Biochemist: What surface does this nanobody cover on its target, a pentatricopeptide repeat-containing protein from Pentapetalae?

Target: MKQVVQKARLTPRPVIVMKVMATLRANREIWKAVELIEFLERKGIPVGFESYELVVEGCLECCEYVLTGKVIVAMTERGFIPYIRVRQKVVEGLVNVNEFKLAYSVRESFAELGS

Starting nanobody: DVQLVESGGGLVQAGGSLRVSCAASGRTLSLNPMGWFRQAPGKEREFVAAIRFSDGSTYYADSVKGRFTISRDSAKNTVYLQMNSLKPEDTAVYYCAATSSSYYNLYASPRFILYWGQGTQVTVSS

Backbone model:
Amino acid sequence: MKQVVQKARLTPRPVIVMKVMATLRANREIWKAVELIEFLERKGIPVGFESYELVVEGCLECCEYVLTGKVIVAMTERGFIPYIRVRQKVVEGLVNVNEFKLAYSVRESFAELGS
Amino acid sequence: DVQLVESGGGLVQAGGSLRVSCAASGRTLSLNPMGWFRQAPGKEREFVAAIRFSDGSTYYADSVKGRFTISRDSAKNTVYLQMNSLKPEDTAVYYCAATSSSYYNLYASPRFILYWGQGTQVTVSS
Repeated sequence: MKQVVQKARLTPRPVIVMKVMATLRANREIWKAVELIEFLERKGIPVGFESYELVVEGCLECCEYVLTGKVIVAMTERGFIPYIRVRQKVVEGLVNVNEFKLAYSVRESFAELGS
Repeated sequence: DVQLVESGGGLVQAGGSLRVSCAASGRTLSLNPMGWFRQAPGKEREFVAAIRFSDGSTYYADSVKGRFTISRDSAKNTVYLQMNSLKPEDTAVYYCAATSSSYYNLYASPRFILYWGQGTQVTVSS
């Protein structure tokens, strides 16, 4: 929240947002990346599919499966569809940590896509 | 496998006091911050109070400031909400909420709160 966005006086370009998300992922600062998504969306600044994908991949790399499920719900509410590999990994991870309700919710979000 | 279990709700007279608690259980817990939301019938869930474990900072909704006190028992991953000078408008289901990052502002955006309890009913009669 007190990162690049707090210092920006103008709406950042999508490519800049993506580069910041990639850096946060690389540094395993995934909670900061999630806070950045929340902040940008509260400011009405669009967060694109590639930025969401970077954050989801980072969440999975850090084994934050509950957080991943929450981000995926936010993605689908924006009309973005995570890749099948990502969807399968998050459901598997949620089951492994006994988060069955969220795992079911994630699977059901994609049932109508012919999965 | 993290579970939040609230307890201590009930019926109390206006002007009375009640203490609710939330115990976290499950695998290795680094929950921070933890806090409370409430939901009255027909209304949206609203923020009540939060405590950040790392520095002990507390945050309160304006409607409860001065009447409610949030506290913690770090040895048990338990938070308490002491509710004094209760009013009928405090009647609601009180939900415990938690995340796993001290950098996440619990009261600013409930969307990415990781864990919710099942809730405990608090009813304040006039």

Structural biologist: A mostly helical face, with hydrophobic side chains among charged ones. All structures and outcomes here are computed, not measured, and may be mistaken.

Numbering runs sequentially along each chain, without an antibody scheme. In the nanobody's CDR3 loop, F112 rests against target V34, E38, K70, V71 and A74, while binder L114 covers target W31, V66 and L67. Each trial edits the working design, the best so far.

Biochemist: How do R111->D and F112->W fare in CDR3?

Structural biologist: They score below the start, which remains the working design. Binder R111 formed a salt bridge with target E77, which aspartate could repel, and tryptophan may crowd the phenylalanine's site. The variant has no reliable pose, so both are inferences.

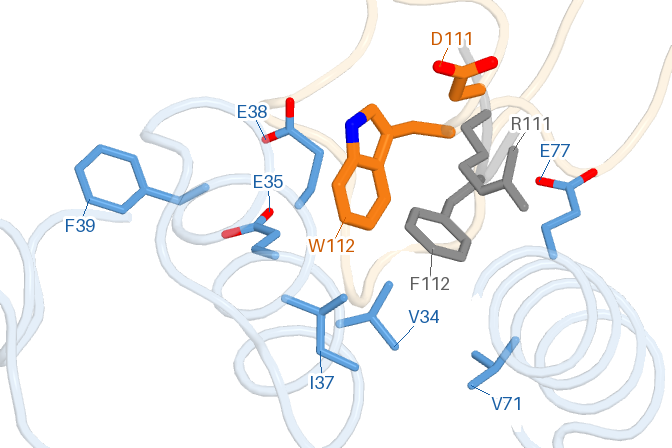
R111->D and F112->W overlaid on the earlier pose near target V34, E38 and E77, with old side chains gray, new ones orange and target residues blue. These views use one predicted model apiece and draw its polar contacts as dashes; the text follows the consensus of the predictions, so the two can differ.

Biochemist: What about Y103->D with A108->R, in the same loop?

Structural biologist: That pair ranks higher and becomes the working design. Binder Y103 grazed target E35; the aspartate lies against it despite their like charges. Binder position 108 trades a backbone hydrogen bond to target R42 for a glancing contact, and binder Y104 leaves target W31. These contacts don't explain the gain.

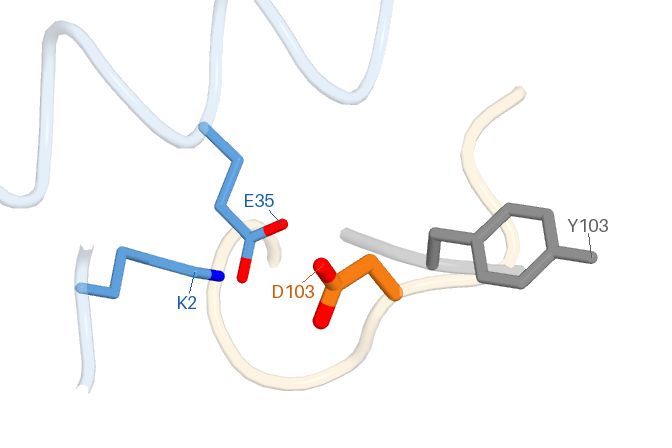
Y103->D beside target K2 and E35.

Biochemist: And D103->H with L114->V?

Structural biologist: Far inferior by the score, with no dependable pose. Histidine removes the like charge beside target E35, but the shorter valine may fit target W31, V66 and L67 less well than leucine did.

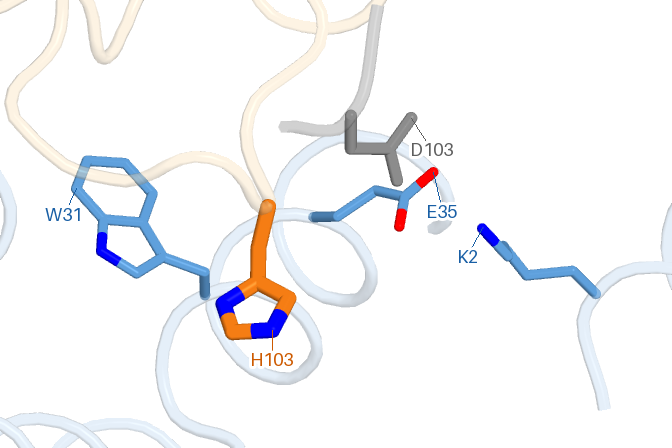
D103->H superimposed on the earlier pose, with target K2, W31 and E35.

Biochemist: What happens with D103->N and F112->N?

Structural biologist: They underperform in silico. The variant's placement is uncertain, but a small polar asparagine probably cannot replace the ring lying against target V34, K70, V71 and A74. The effect of neutralizing binder D103 isn't separable.

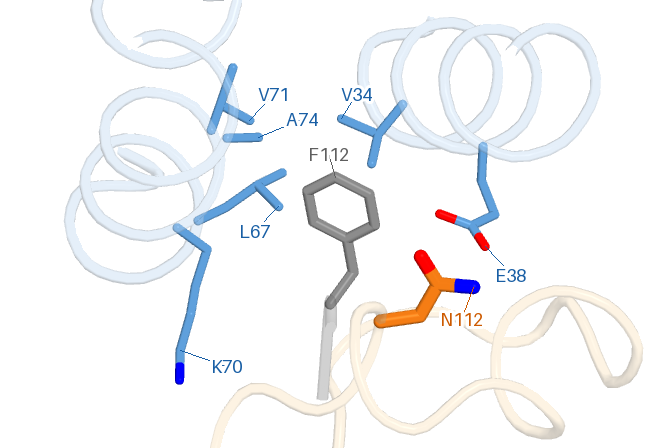
F112->N laid over the earlier pose, among target V34, K70, V71 and A74.

Biochemist: Suppose CDR3 takes S100->M and R111->N?

Structural biologist: That ranks far lower. In the working design, binder S100 meets target W31, and binder R111 forms salt bridges with target E38 and E41. Asparagine gives up the charge and methionine adds bulk; either could hurt, though no trustworthy pose shows how.

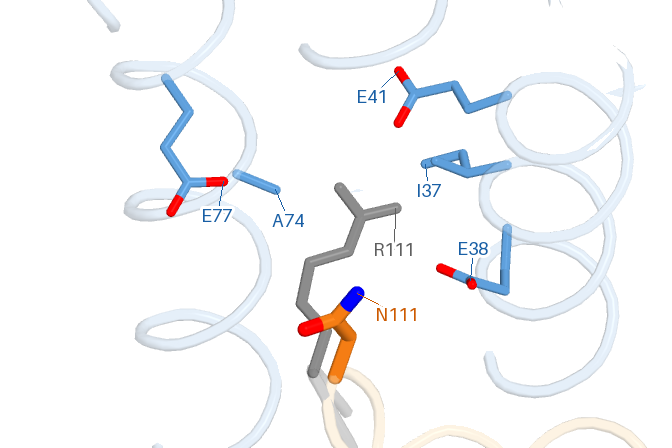
R111->N placed on the earlier pose, near target E38, E41 and E77.

Biochemist: How about N105->D and S109->N?

Structural biologist: They are computed to be strongly unfavorable, and the new contacts are unresolved. Binder N105 brushed target E35, and binder S109 hydrogen-bonded to target E38. Another acid may be repelled here, and asparagine may be too large for the serine's place.

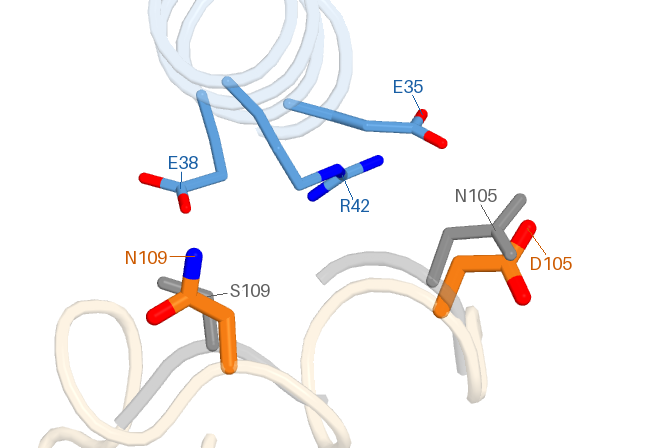
N105->D and S109->N overlaid on the earlier pose, with target E35, E38 and R42.

Biochemist: What do D103->E and L114->I do?

Structural biologist: They score below the working design, without a convincing pose. Glutamate lengthens the acid beside target E35. Isoleucine stays hydrophobic but branches nearer the backbone than leucine, so shape may matter against target W31, V66 and L67.

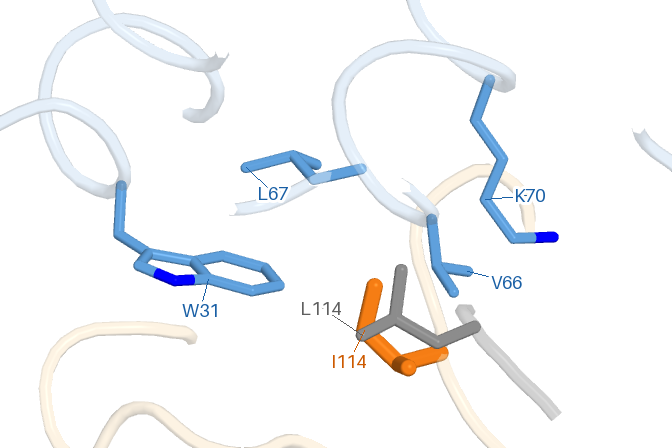
L114->I with target W31, V66, L67 and K70.

Biochemist: And R111->Y with I113->S?

Structural biologist: The variant ranks much lower and cannot be placed reliably. Tyrosine cannot keep the arginine's salt bridges. Binder I113 bonded to target K70 through its backbone, which serine retains, so any harm from that edit may be indirect.

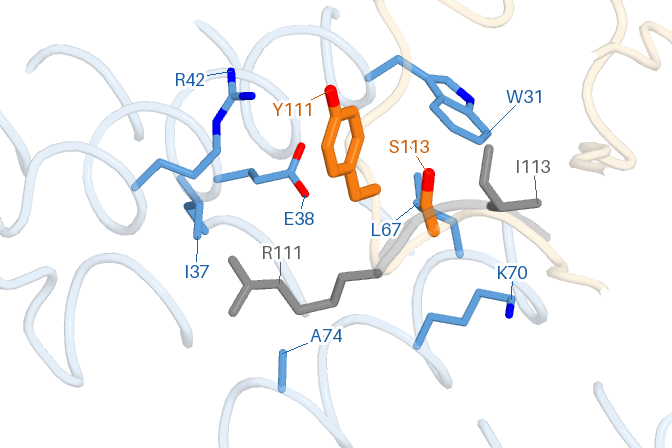
R111->Y and I113->S near target E38, K70 and A74.

Biochemist: Where do S109->A and L114->P land?

Structural biologist: They are far superior by the score, and both carry forward. Alanine gives up the serine's hydrogen bond to target E38 and settles against E35. Proline keeps the leucine's contacts with target W31 and V66, but not L67.

Elsewhere, binder Y104 regains target W31, and the backbones of binder N105 and R108 bond to target E35 and R42, respectively, although binder R111 loses its bridge to target E38. Proline may stiffen CDR3 in a suitable shape, but neither edit is tested alone.

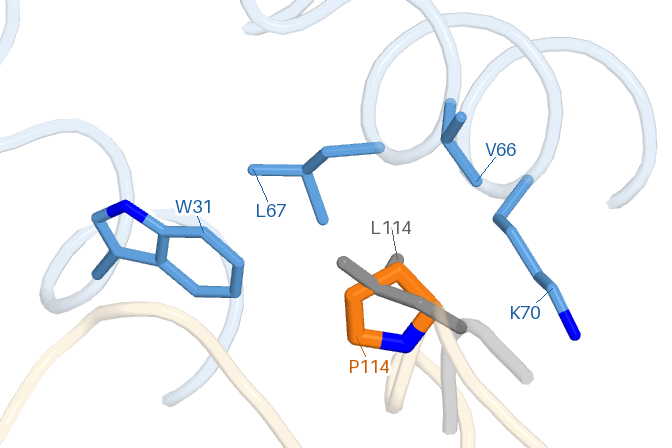
L114->P beside target W31, V66, L67 and K70.

Biochemist: What follows from S100->G and R111->K?

Structural biologist: The variant outperforms the working design in silico and replaces it. Glycine skims target W31 and E64 just as serine did. Lysine keeps the arginine's salt bridges to target E41 and E77, plus its packing and backbone bond with E38. The unchanged contacts leave the gain unexplained.

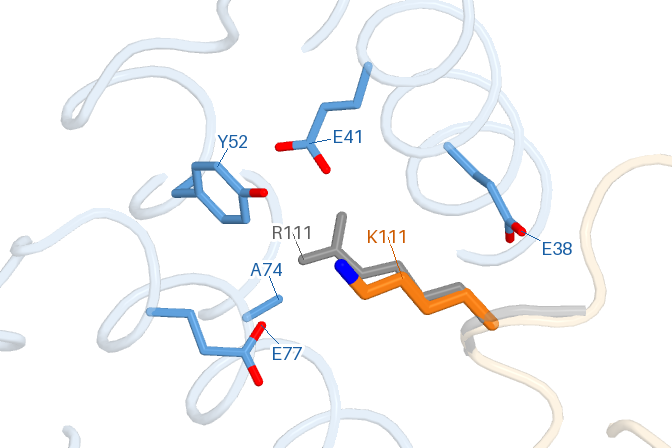
R111->K among target E38, E41, A74 and E77.

Biochemist: Staying in CDR3, what about T99->L and Y104->G?

Structural biologist: They score far below the working design. Leucine keeps the threonine's contact with target W31. The tyrosine, however, covered target W31, V34 and E35, whereas glycine scarcely reaches W31. Binder P114 also loses that tryptophan, and binder R108 its bond to target R42. Removing the ring plausibly undermines the surrounding packing, though leucine may contribute.

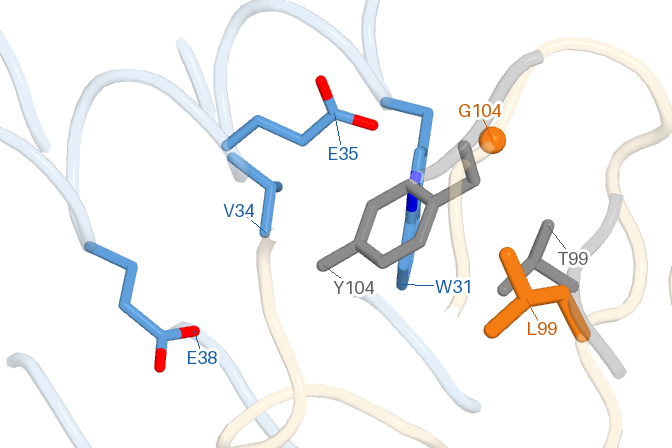
T99->L and Y104->G with target W31, V34, E35 and E38.

Biochemist: How does F53->W in CDR2 fare with D103->S?

Structural biologist: It is markedly inferior by the score. Neither ring at binder position 53 holds a target contact, and serine grazes target E35 as aspartate did. Binder R27 even gains a salt bridge to target E64, so the contacts don't account for the drop.

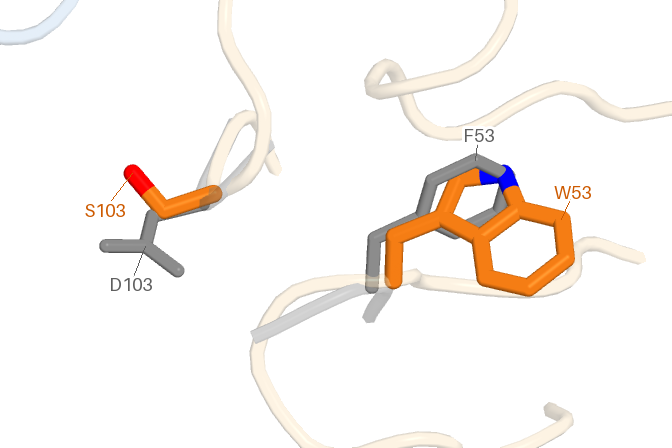
F53->W and D103->S, with no target residue close enough to draw.

Biochemist: And F53->W with N32->A in CDR1?

Structural biologist: This trial ranks far lower. Neither position steadily engages the target before or after, yet the pose shifts. Binder E44 gains a salt bridge to target R42, while binder T99 loses target W31 and binder Y104 loses target V34 and E35. These loops may help position CDR3.

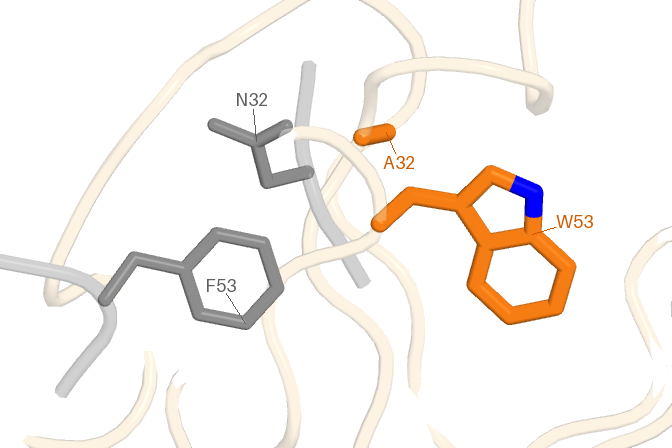
N32->A and F53->W, with no target residue within drawing range.

Biochemist: What about T99->F and P114->V?

Structural biologist: They are computed to be highly unfavorable, with no settled pose. Both original residues met target W31, and proline also met V66. Phenylalanine may crowd that surface, while valine lacks proline's backbone constraint.

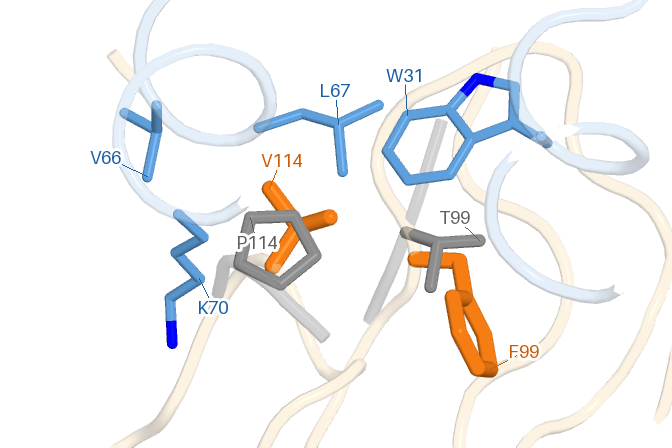
T99->F and P114->V superimposed on the earlier pose, near target W31 and V66.

Biochemist: How does G56->D in CDR2 do with D103->S?

Structural biologist: The pair underperforms badly in silico. Binder position 56 has no lasting target contact either way, and serine keeps the faint contact with target E35 while adding one with K32. Binder Y104 loses target V34, and binder A109 loses target E38, suggesting an indirect disturbance.

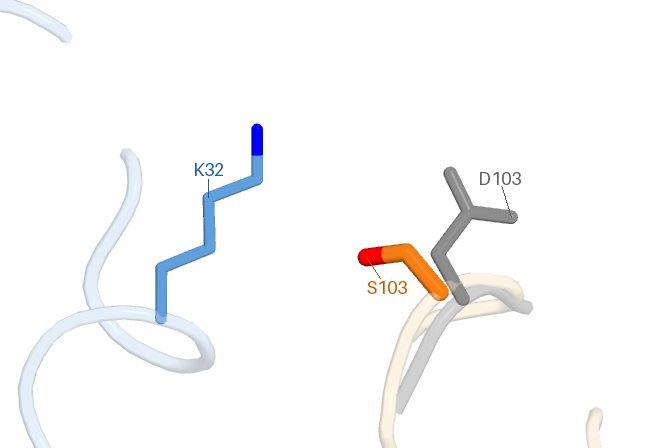
D103->S near target K32.

Biochemist: And L31->V with P33->Q in CDR1?

Structural biologist: They score far below the working design. Neither site contacts the target consistently, before or after. New polar contacts appear, including binder R27 with target E64, but binder T99 and Y104 both lose target W31, and the tyrosine also loses target V34. That packing may matter more than the added bonds.

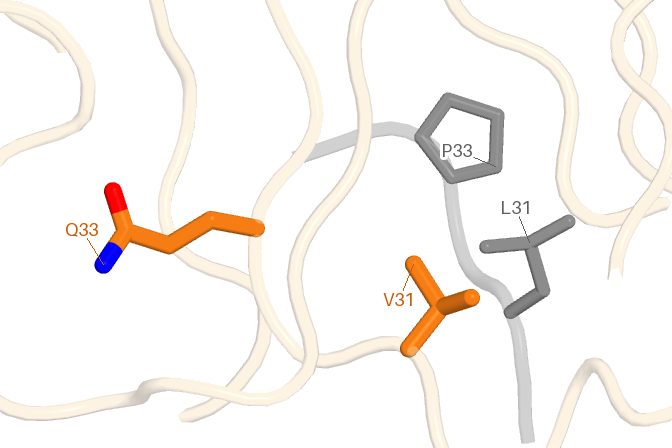
L31->V and P33->Q, with no target residue near enough to show.

Biochemist: Which design is best overall?

Structural biologist: The one carrying S100->G, Y103->D, A108->R, S109->A, R111->K and L114->P. It ranks far higher than the start, with a confidently predicted interface.

Final nanobody: DVQLVESGGGLVQAGGSLRVSCAASGRTLSLNPMGWFRQAPGKEREFVAAIRFSDGSTYYADSVKGRFTISRDSAKNTVYLQMNSLKPEDTAVYYCAATGSSDYNLYRAPKFIPYWGQGTQVTVSS

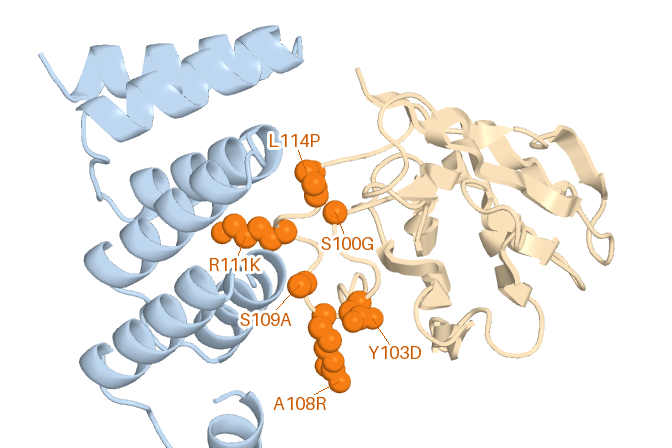
The final complex, with the target pale blue, the binder pale orange and side chains that differ from the start as orange spheres.

Biochemist: So what does this target want from a binder?

Structural biologist: The predictions favor a CDR3 with two aromatic anchors: binder F112 against target V34, I37, V71 and A74, and binder Y104 over target W31, V34 and E35. Binder T99, S101 and P114 also gather around that tryptophan. Hydrogen bonds link binder Y115 to target E64, and the backbones of binder R108 and I113 to target R42 and K70.

In the binder, they also favor a positive charge at 111 facing target E41 and E77, small residues at 100 and 109, proline at 114 and, for unclear reasons, aspartate at 103. They disfavor stripping either aromatic anchor, enlarging position 99, putting valine or isoleucine at 114, and the CDR1 and CDR2 edits tried. Every edit comes paired with another, so each single-position preference remains an inference.